# Editing a nanobody against Funneliformis 17384_t:CDS:1

Target, 17384_t:CDS:1 from Funneliformis: MSIFDLKDDNLIKEFMQGEGRTLRKPYVELSHRIPKFSSKQICHRWNINLTLAVITNGPFTQEEKDFIYQWVNKNTKASDKIKWSHCQTAMEKKFNKFRAINRIQGMLAHSS

Starting nanobody, numbered sequentially along the chain: QVQLQESGGGLVQPGGSLRLSCAASGRTISDLDASWFRQAPGKEREFVATATGGGGDTFYADSVQGRFTVSRDNAKNTVYLQMNSLKPEDTAVYYCAIIDYRPSSGLTAYWGQGTQVTVSS

A model of the two together, with the target as the first chain:
């Protein structure tokens, strides 16, 4: 069984966020572009592994940014790794929005 | 704008069953992909199952294949997740998501508030 590598995943993500949005059968078209995978395998990979990473719910508000800083400061000692999934869950409870972990991480890295 | 309300969660013993519901309002969802995700404390949210719009195809994560069934009732604008043979590892908050792959400004997902499923003796 072929394994999806980073190049395959990036092609799927780029296609589904752009060109594939206008097609009735985007997974069939993708299977022609990466023929080592069937449309069913591509659909499965997209839904299981890739969709959450690309969903956005708009830019972070100032309230969300402040919350991330306060949460990290309160819940992370200087020598510890940040428990990002706990931060994500706390944010969703407060703001009623899903934010992907890589976006939360990216917001903090750029704001400092 | 789509509003989603999950229900049907609770405490159940291993081997038991639950049926989750996701009722949508504000928009007809029959032509949109309807997916279930779950998130256990300290873990990343993970895919569980999807029912594709318009076509009736279903897809499942390997960990739930054969035990969970996703279905739709378009007259009620509602999606279901039948969960059988439940295991402690299935303990999580379960989220319904409606995914619109055709938005003019990018991928949009509408999420419910989640419903807790706890599998414990």
């Amino acid at each position: 069984m072929s394994i999806f590598d980073l190049k395959d995943d990036n092609l799927i993500k780029e296609f589904m966020q752009g060109e594939g949005r206008t097609l009735r059968k985007p997974y069939v078209e993708l299977s022609h572009r990466i023929p080592k995978f069937s449309s069913k395998q591509i659909c499965h990979r997209w839904n299981i592994n890739l969709t959450l990473a690309v969903i956005t719910n708009g830019p972070f508000t100032q309230e969300e940014k402040d919350f991330i800083y306060q949460w990290v400061n309160k819940n992370t000692k200087a020598s510890d790794k940040i428990k990002w999934s706990h931060c994500q869950t706390a944010m969703e409870k407060k703001f009623n929005k899903f934010r992907a972990i890589n976006r939360i991480q990216g917001m903090l890295a750029h704001s400092s | 704008q789509v509003q989603l309300q999950e229900s049907g969660g609770g405490l159940v013993q291993p081997g038991g069953s639950l049926r989750l519901s996701c009722a949508a309002s504000g928009r007809t969802i029959s032509d949109l992909d309807a997916s279930w995700f779950r998130q256990a404390p300290g873990k990343e949210r993970e895919f569980v199952a999807t029912a594709t719009g318009g076509g009736g195809d279903t897809f499942y994560a390997d960990s739930v294949q054969g035990r969970f069934t996703v279905s739709r009732d378009n007259a009620k604008n509602t999606v279901y997740l039948q969960m059988n043979s439940l295991k402690p590892e299935d303990t999580a908050v379960y989220y319904c998501a409606i995914i619109d792959y055709r938005p003019s400004s990018g991928l949009t997902a509408y999420w419910g508030q989640g419903t807790q499923v706890t599998v414990s003796s």

Nothing here has been assayed; all structures and effects on binding are model predictions.

## Candidate 1

Together, D33Y in CDR1 and P103Y in CDR3 appear to impair predicted binding. Binder D33 only grazes target Y27, as P103 does target R21. Two aromatic rings may be too bulky here, but the model settles on no reliable pose, so the starting design remains the parent sequence.

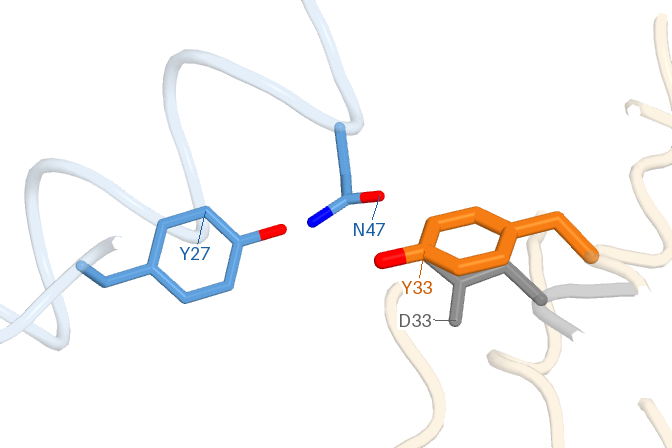
D33Y near target Y27 and N47, with the old side chain gray, the new one orange and target residues blue. Throughout, dashed lines are the polar contacts of just the one model drawn; the text follows the consensus of the predictions, so the two can differ.

## Candidate 2

With T50D in CDR2 and R102L and G106L in CDR3, the binder is predicted to underperform the parent sequence. Originally T50 brushes target N47, R102 brushes target R21, and G106 has no lasting contact. The candidate's placement is uncertain, and these faint contacts do not explain the loss.

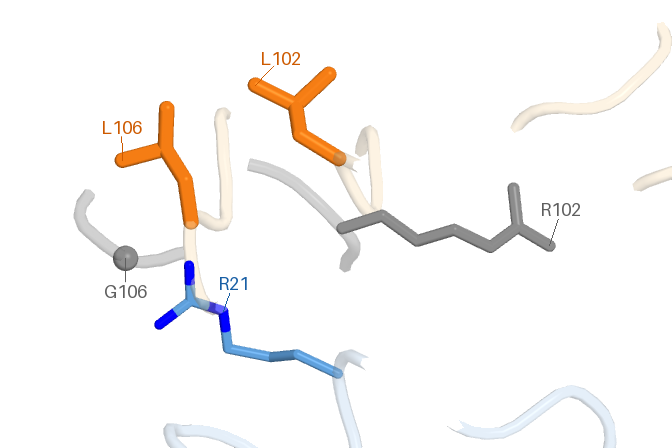
G106L and R102L, overlaid on the earlier pose, with target R21.

## Candidate 3

The computed effect of S35E in CDR1 and P103L in CDR3 is detrimental. The small binder residues S35 and P103 lie at the edge of contact with target N47 and R21, respectively. Larger replacements could crowd these spots, though no dependable pose shows it.

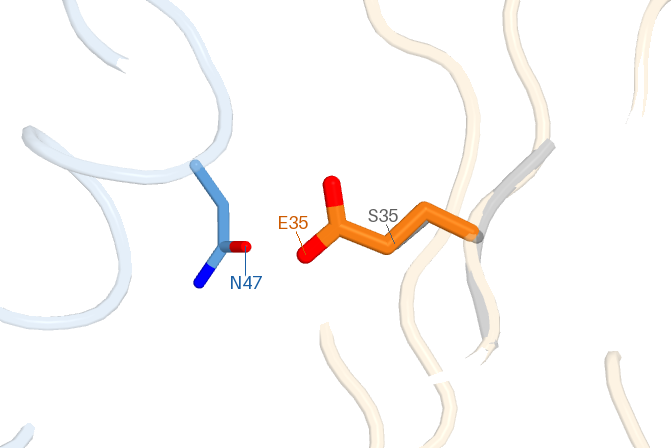
S35E, overlaid on the earlier pose, with target N47.

## Candidate 4

S35G in CDR1, with Y101H and S104K in CDR3, produces looser predicted binding. Binder Y101 rests against target M16 and W46, whereas S35 only skims target N47 and S104 has no steady partner. Histidine offers less nonpolar surface than tyrosine, but the pose is unresolved and any of the edits could be responsible.

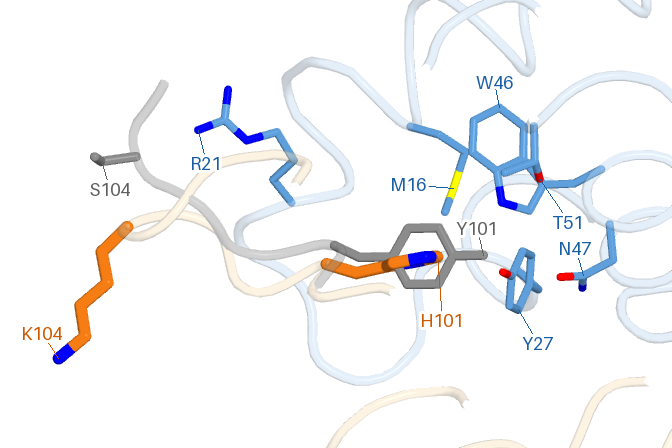
Y101H and S104K, overlaid on the earlier pose, with target residues including M16, R21 and W46.

## Candidate 5

With F59L in CDR2 and Y101L in CDR3, the modelled complex seems about as tightly bound. Binder position 59 trades target K40 and C43 for H44 and N47, while position 101 leaves target M16 and W46 for R21. Both leucines find new packing, which may offset what the rings provided. The parent sequence is unchanged.

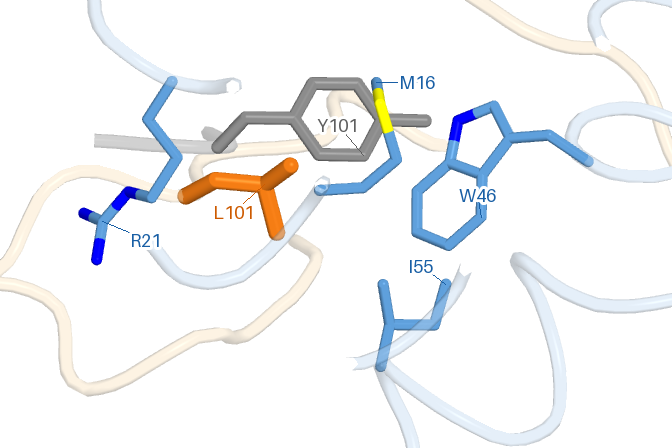
Y101L with target M16, R21, W46 and I55, the old binder overlaid on the new pose.

## Candidate 6

The CDR3 edits Y101Q, G106D and A109M are predicted to make the binder bind worse. They remove the ring lying on target M16 and W46, put a charge at the noncontacting position 106, and enlarge the alanine that meets target I55. No trustworthy pose emerges to separate these effects.

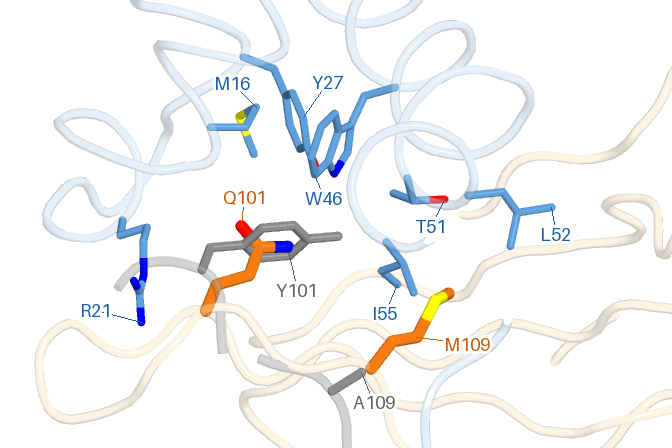
Y101Q and A109M with target residues including M16, W46 and I55.

## Candidate 7

T50I in CDR2 and Y101F in CDR3 appear to weaken modelled binding. Each removes a hydroxyl, one from the threonine brushing target N47 and one from the tyrosine against target M16 and W46. Even with the ring retained, the binder cannot be placed reliably, and the cause is unclear.

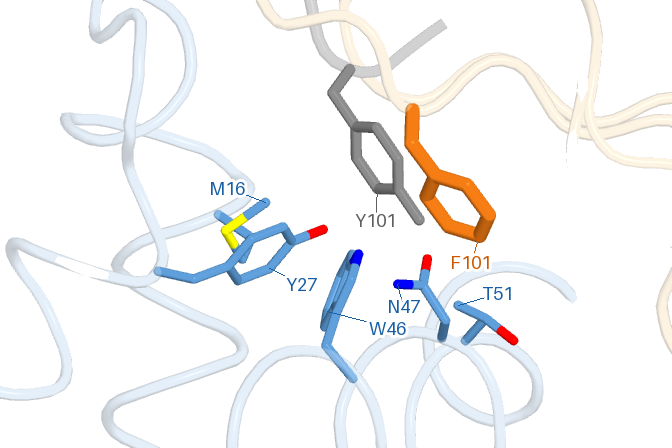
Y101F with target residues including M16, Y27 and W46.

## Candidate 8

With S105R, G106V and L107G in CDR3, the binder is expected to fall short of the parent sequence. Of the original residues, only L107 holds steady contacts, against target Q17, W46 and V54. Glycine cannot supply that packing, which may contribute, but the candidate's pose is undetermined.

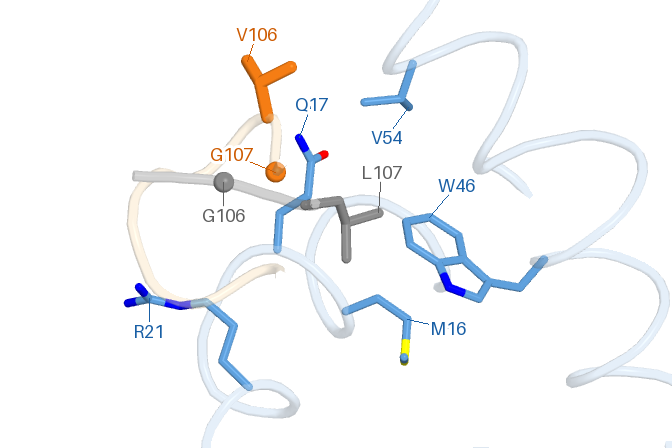
L107G and G106V with target M16, Q17, R21, W46 and V54.

## Candidate 9

The predicted effect of F59L in CDR2, with P103D and L107H in CDR3, is roughly neutral. In a shifted pose, binder L59 lies against target C43, H44 and N47, and D103 loses proline's faint touch on target R21. H107 gives up leucine's packing and only grazes target P59, while framework W111 gains target I55. The gains may balance the losses, and the parent sequence stays.

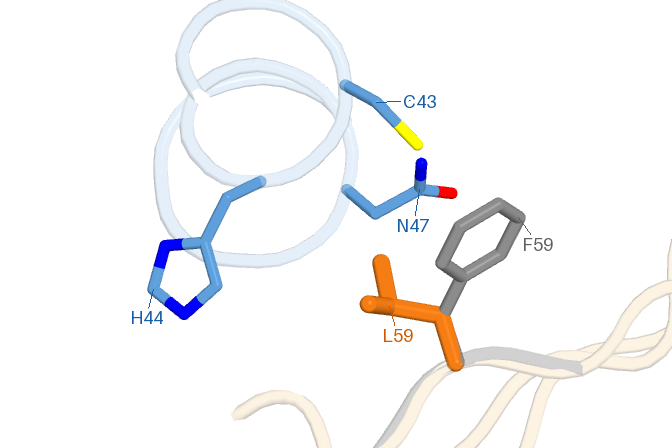
F59L with target C43, H44 and N47, the old binder overlaid on the new pose.

## Candidate 10

S35Q in CDR1 and T50N in CDR2 produce looser computed binding. Both replace small hydroxyl residues at the fringe of target N47 with amides, and no clear pose results. Every candidate altering either position has fared worse, suggesting that serine and threonine suit these sites, although neither is edited alone.

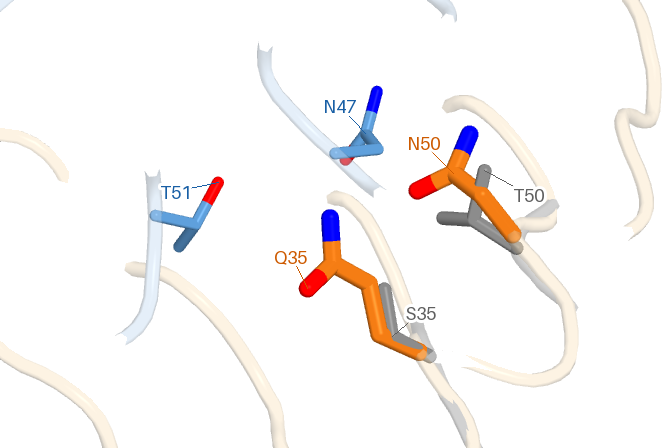
S35Q and T50N, overlaid on the earlier pose, with target N47 and T51.

## Candidate 11

With D57T in CDR2 and R102Q in CDR3, the predicted complex seems more tightly bound. Position 57 has no steady contact before or after, and position 102 loses its light touch on target R21. The pose shifts: binder F59 replaces F47 against target N47, D62 hydrogen-bonds to target H44, and L107 reaches target I55.

Removing a positive charge near target R21 might ease repulsion, but the edited residues' contacts do not explain the gain. Both edits enter the parent sequence.

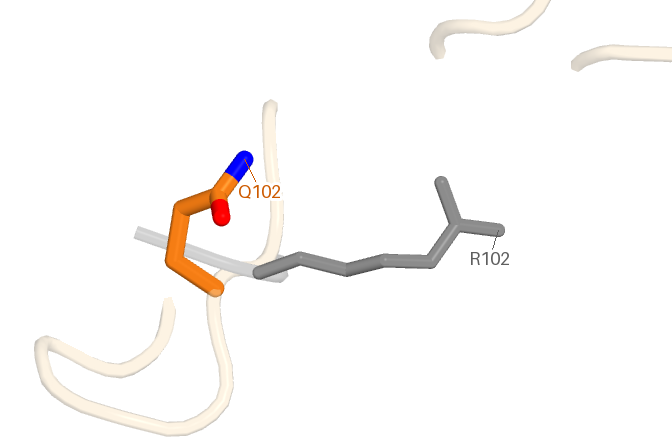
R102Q, the old binder overlaid on the new pose, with no target residue near enough to draw.

## Candidate 12

The CDR3 edits I99Q, P103V and L107V make the binder bind far worse in the prediction. In the parent sequence, I99 skims target T51 and I55, P103 has no steady partner, and L107 lies on target W46, V54 and I55. A polar amide and a shorter side chain may cover this largely nonpolar patch poorly, though no reliable pose confirms it.

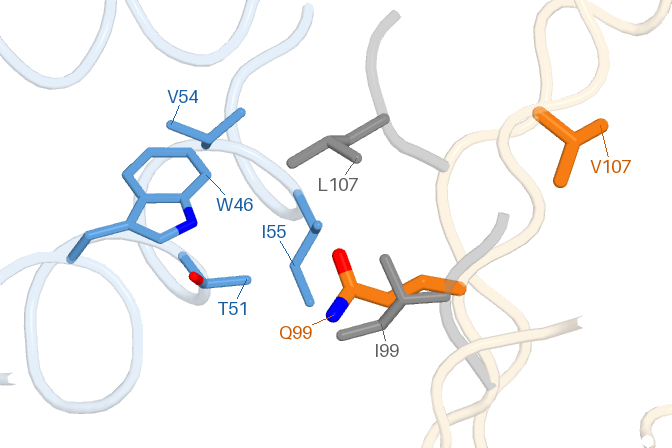
L107V and I99Q, overlaid on the earlier pose, with target W46, T51, V54 and I55.

## Candidate 13

Y101F, L107D and A109E in CDR3 appear to impair predicted binding severely. Binder Y101 now packs against and hydrogen-bonds to target R21, and phenylalanine lacks its hydroxyl. L107 and A109 both meet target I55, where carboxylates would be costly to bury. That is a plausible cause, but the new pose is uncertain.

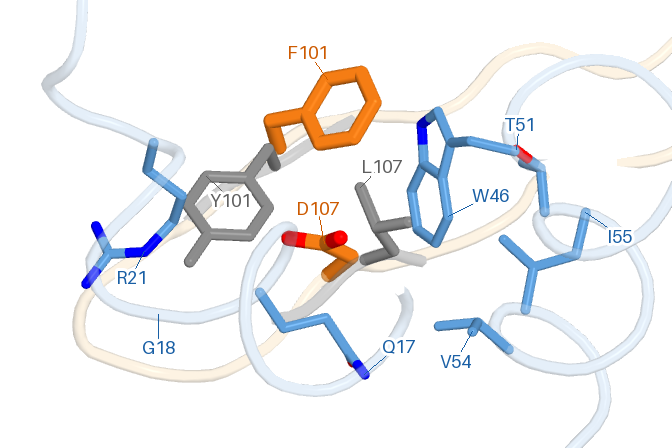
Y101F and L107D, overlaid on the earlier pose, with target residues including R21, W46, V54 and I55.

## Candidate 14

With T52I and F59L in CDR2 and Y101R in CDR3, the binder is predicted to outbind the parent sequence. Position 52, previously without a steady partner, now grazes target Y27, C43 and N47, and L59 adds target H44 to its packing on C43 and N47. Binder R101 still lies against target R21 but hydrogen-bonds to target Y27 instead.

Elsewhere, binder F47 and T50 settle against target N47 and the Q102 backbone bonds to target R21, while D62 loses its bond to target H44. Arginine's long chain and polar tip may suit a site offering both packing and hydrogen bonds, although no edit can take sole credit. All three are carried forward.

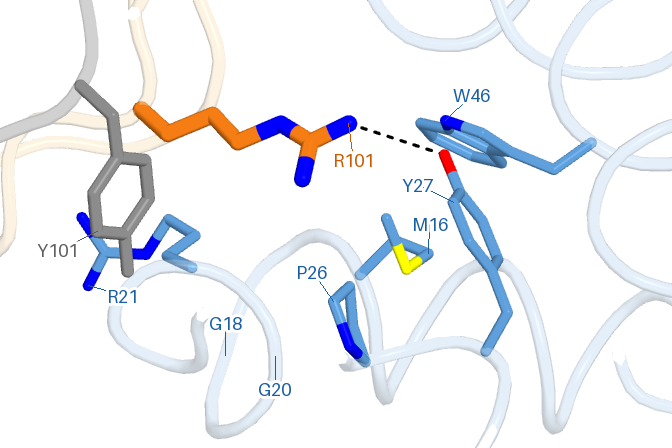
Y101R with target residues including M16, R21, P26 and Y27.

## Candidate 15

The computed effect of D33N in CDR1 and P103G in CDR3 is strongly favorable. Binder D33 only brushes target Y27 and N47, whereas N33, whose amide can donate as well as accept, hydrogen-bonds to N47. G103 keeps the backbone bond that proline now makes to target R21 but gives up its packing on target T22.

Binder R101 gains bonds to the backbone of target G20 and L23, and I99 packs against target T51, though W111 loses target I55. Glycine's flexibility may help CDR3 fit this target loop. Both edits join the parent sequence, their separate contributions unknown.

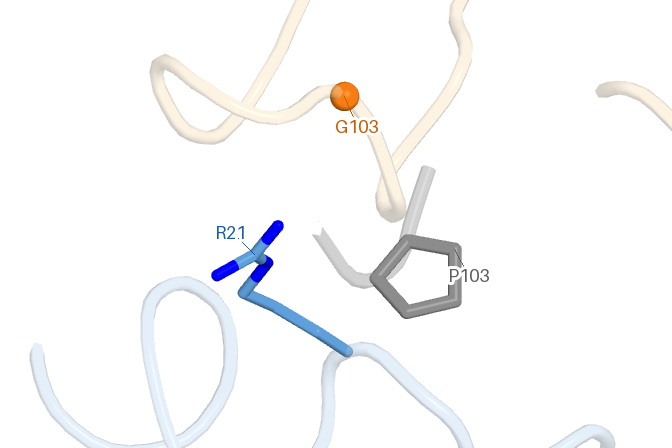
P103G with target R21, the old binder overlaid on the new pose.

## Candidate 16

R101L and G103D in CDR3 produce far looser predicted binding. Binder R101 packs against target M16 and P26 and bonds to target G20, R21 and L23, while L101 merely grazes target R21 and W46. D103 retains the backbone bond to target R21.

Both replacement residues appeared in neutral candidates before this network formed, so its loss is a likely cause, though aspartate may also restrict the loop. Neither edit is kept.

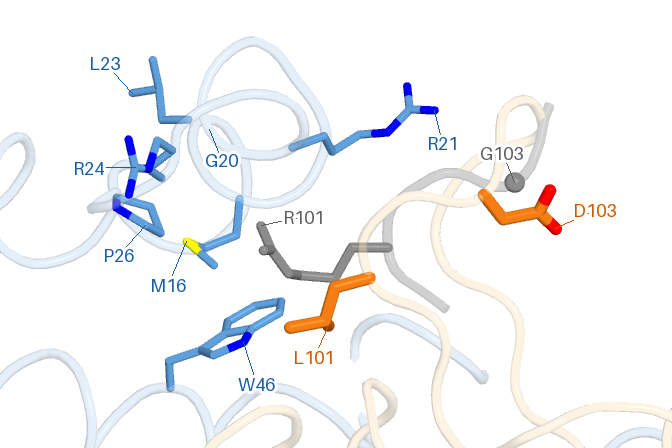
R101L and G103D with target residues including M16, G20, R21, L23 and P26.

## Candidate 17

With G54S and L59E in CDR2 and G106Y in CDR3, the modelled complex seems much more loosely bound. Position 54 still has no steady partner, and position 106 swaps a faint touch on target R21 for one on Q17. Binder E59 keeps leucine's contacts and adds a hydrogen bond to target H44.

However, the pose shifts. Binder N33 loses its bond to target N47, E44 its bond to the backbone of target I101, and I99 its packing on target T51. These losses seem to outweigh the new bond and W111's return to target I55, so the parent sequence stands.

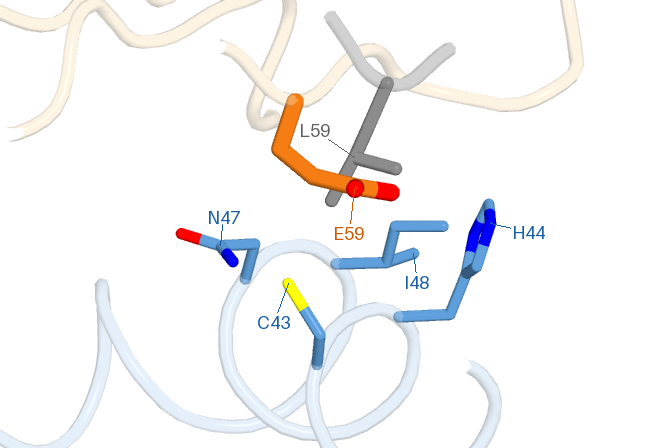
L59E with target C43, H44, N47 and I48.

## What the predictions favor

Candidate 15 is the best design, carrying D33N, T52I, D57T, F59L, Y101R, R102Q and P103G: QVQLQESGGGLVQPGGSLRLSCAASGRTISDLNASWFRQAPGKEREFVATAIGGGGTTLYADSVQGRFTVSRDNAKNTVYLQMNSLKPEDTAVYYCAIIDRQGSSGLTAYWGQGTQVTVSS

It is predicted to bind far better than the starting design, with moderate confidence in the interface.

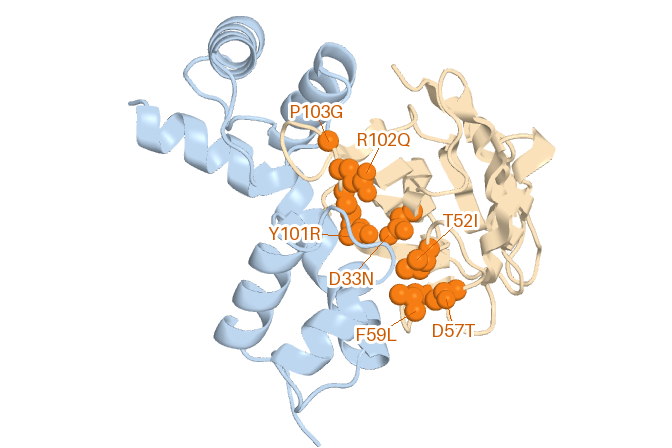
The final complex, with the target pale blue, the binder pale orange and side chains that differ from the start as orange spheres.

At the target loop from G20 to L23, the predictions favor hydrogen bonding from CDR3: a long donor such as R101, followed by Q102 and a flexible G103. Around target C43, H44 and N47, they favor a neutral amide at binder position 33, the original S35 and T50, and nonpolar packing from F47 and L59.

Binder I99, L107 and A109 provide aliphatic cover for target W46, T51, V54 and I55. The unedited framework carries the rest: F37, R45 and W111 pack against target L52, with the latter two also on F98. Binder R45 forms a salt bridge with target E92, while Q39 and E44 hydrogen-bond to target Q88 and I101, respectively.

Because edits always come in groups, the warnings are inferences. The predictions discourage acidic residues against the nonpolar patch, bulky hydrophobic residues at position 103, replacing G106, and removing R101 once its network has formed. They also favor preserving the whole pose over adding one local hydrogen bond.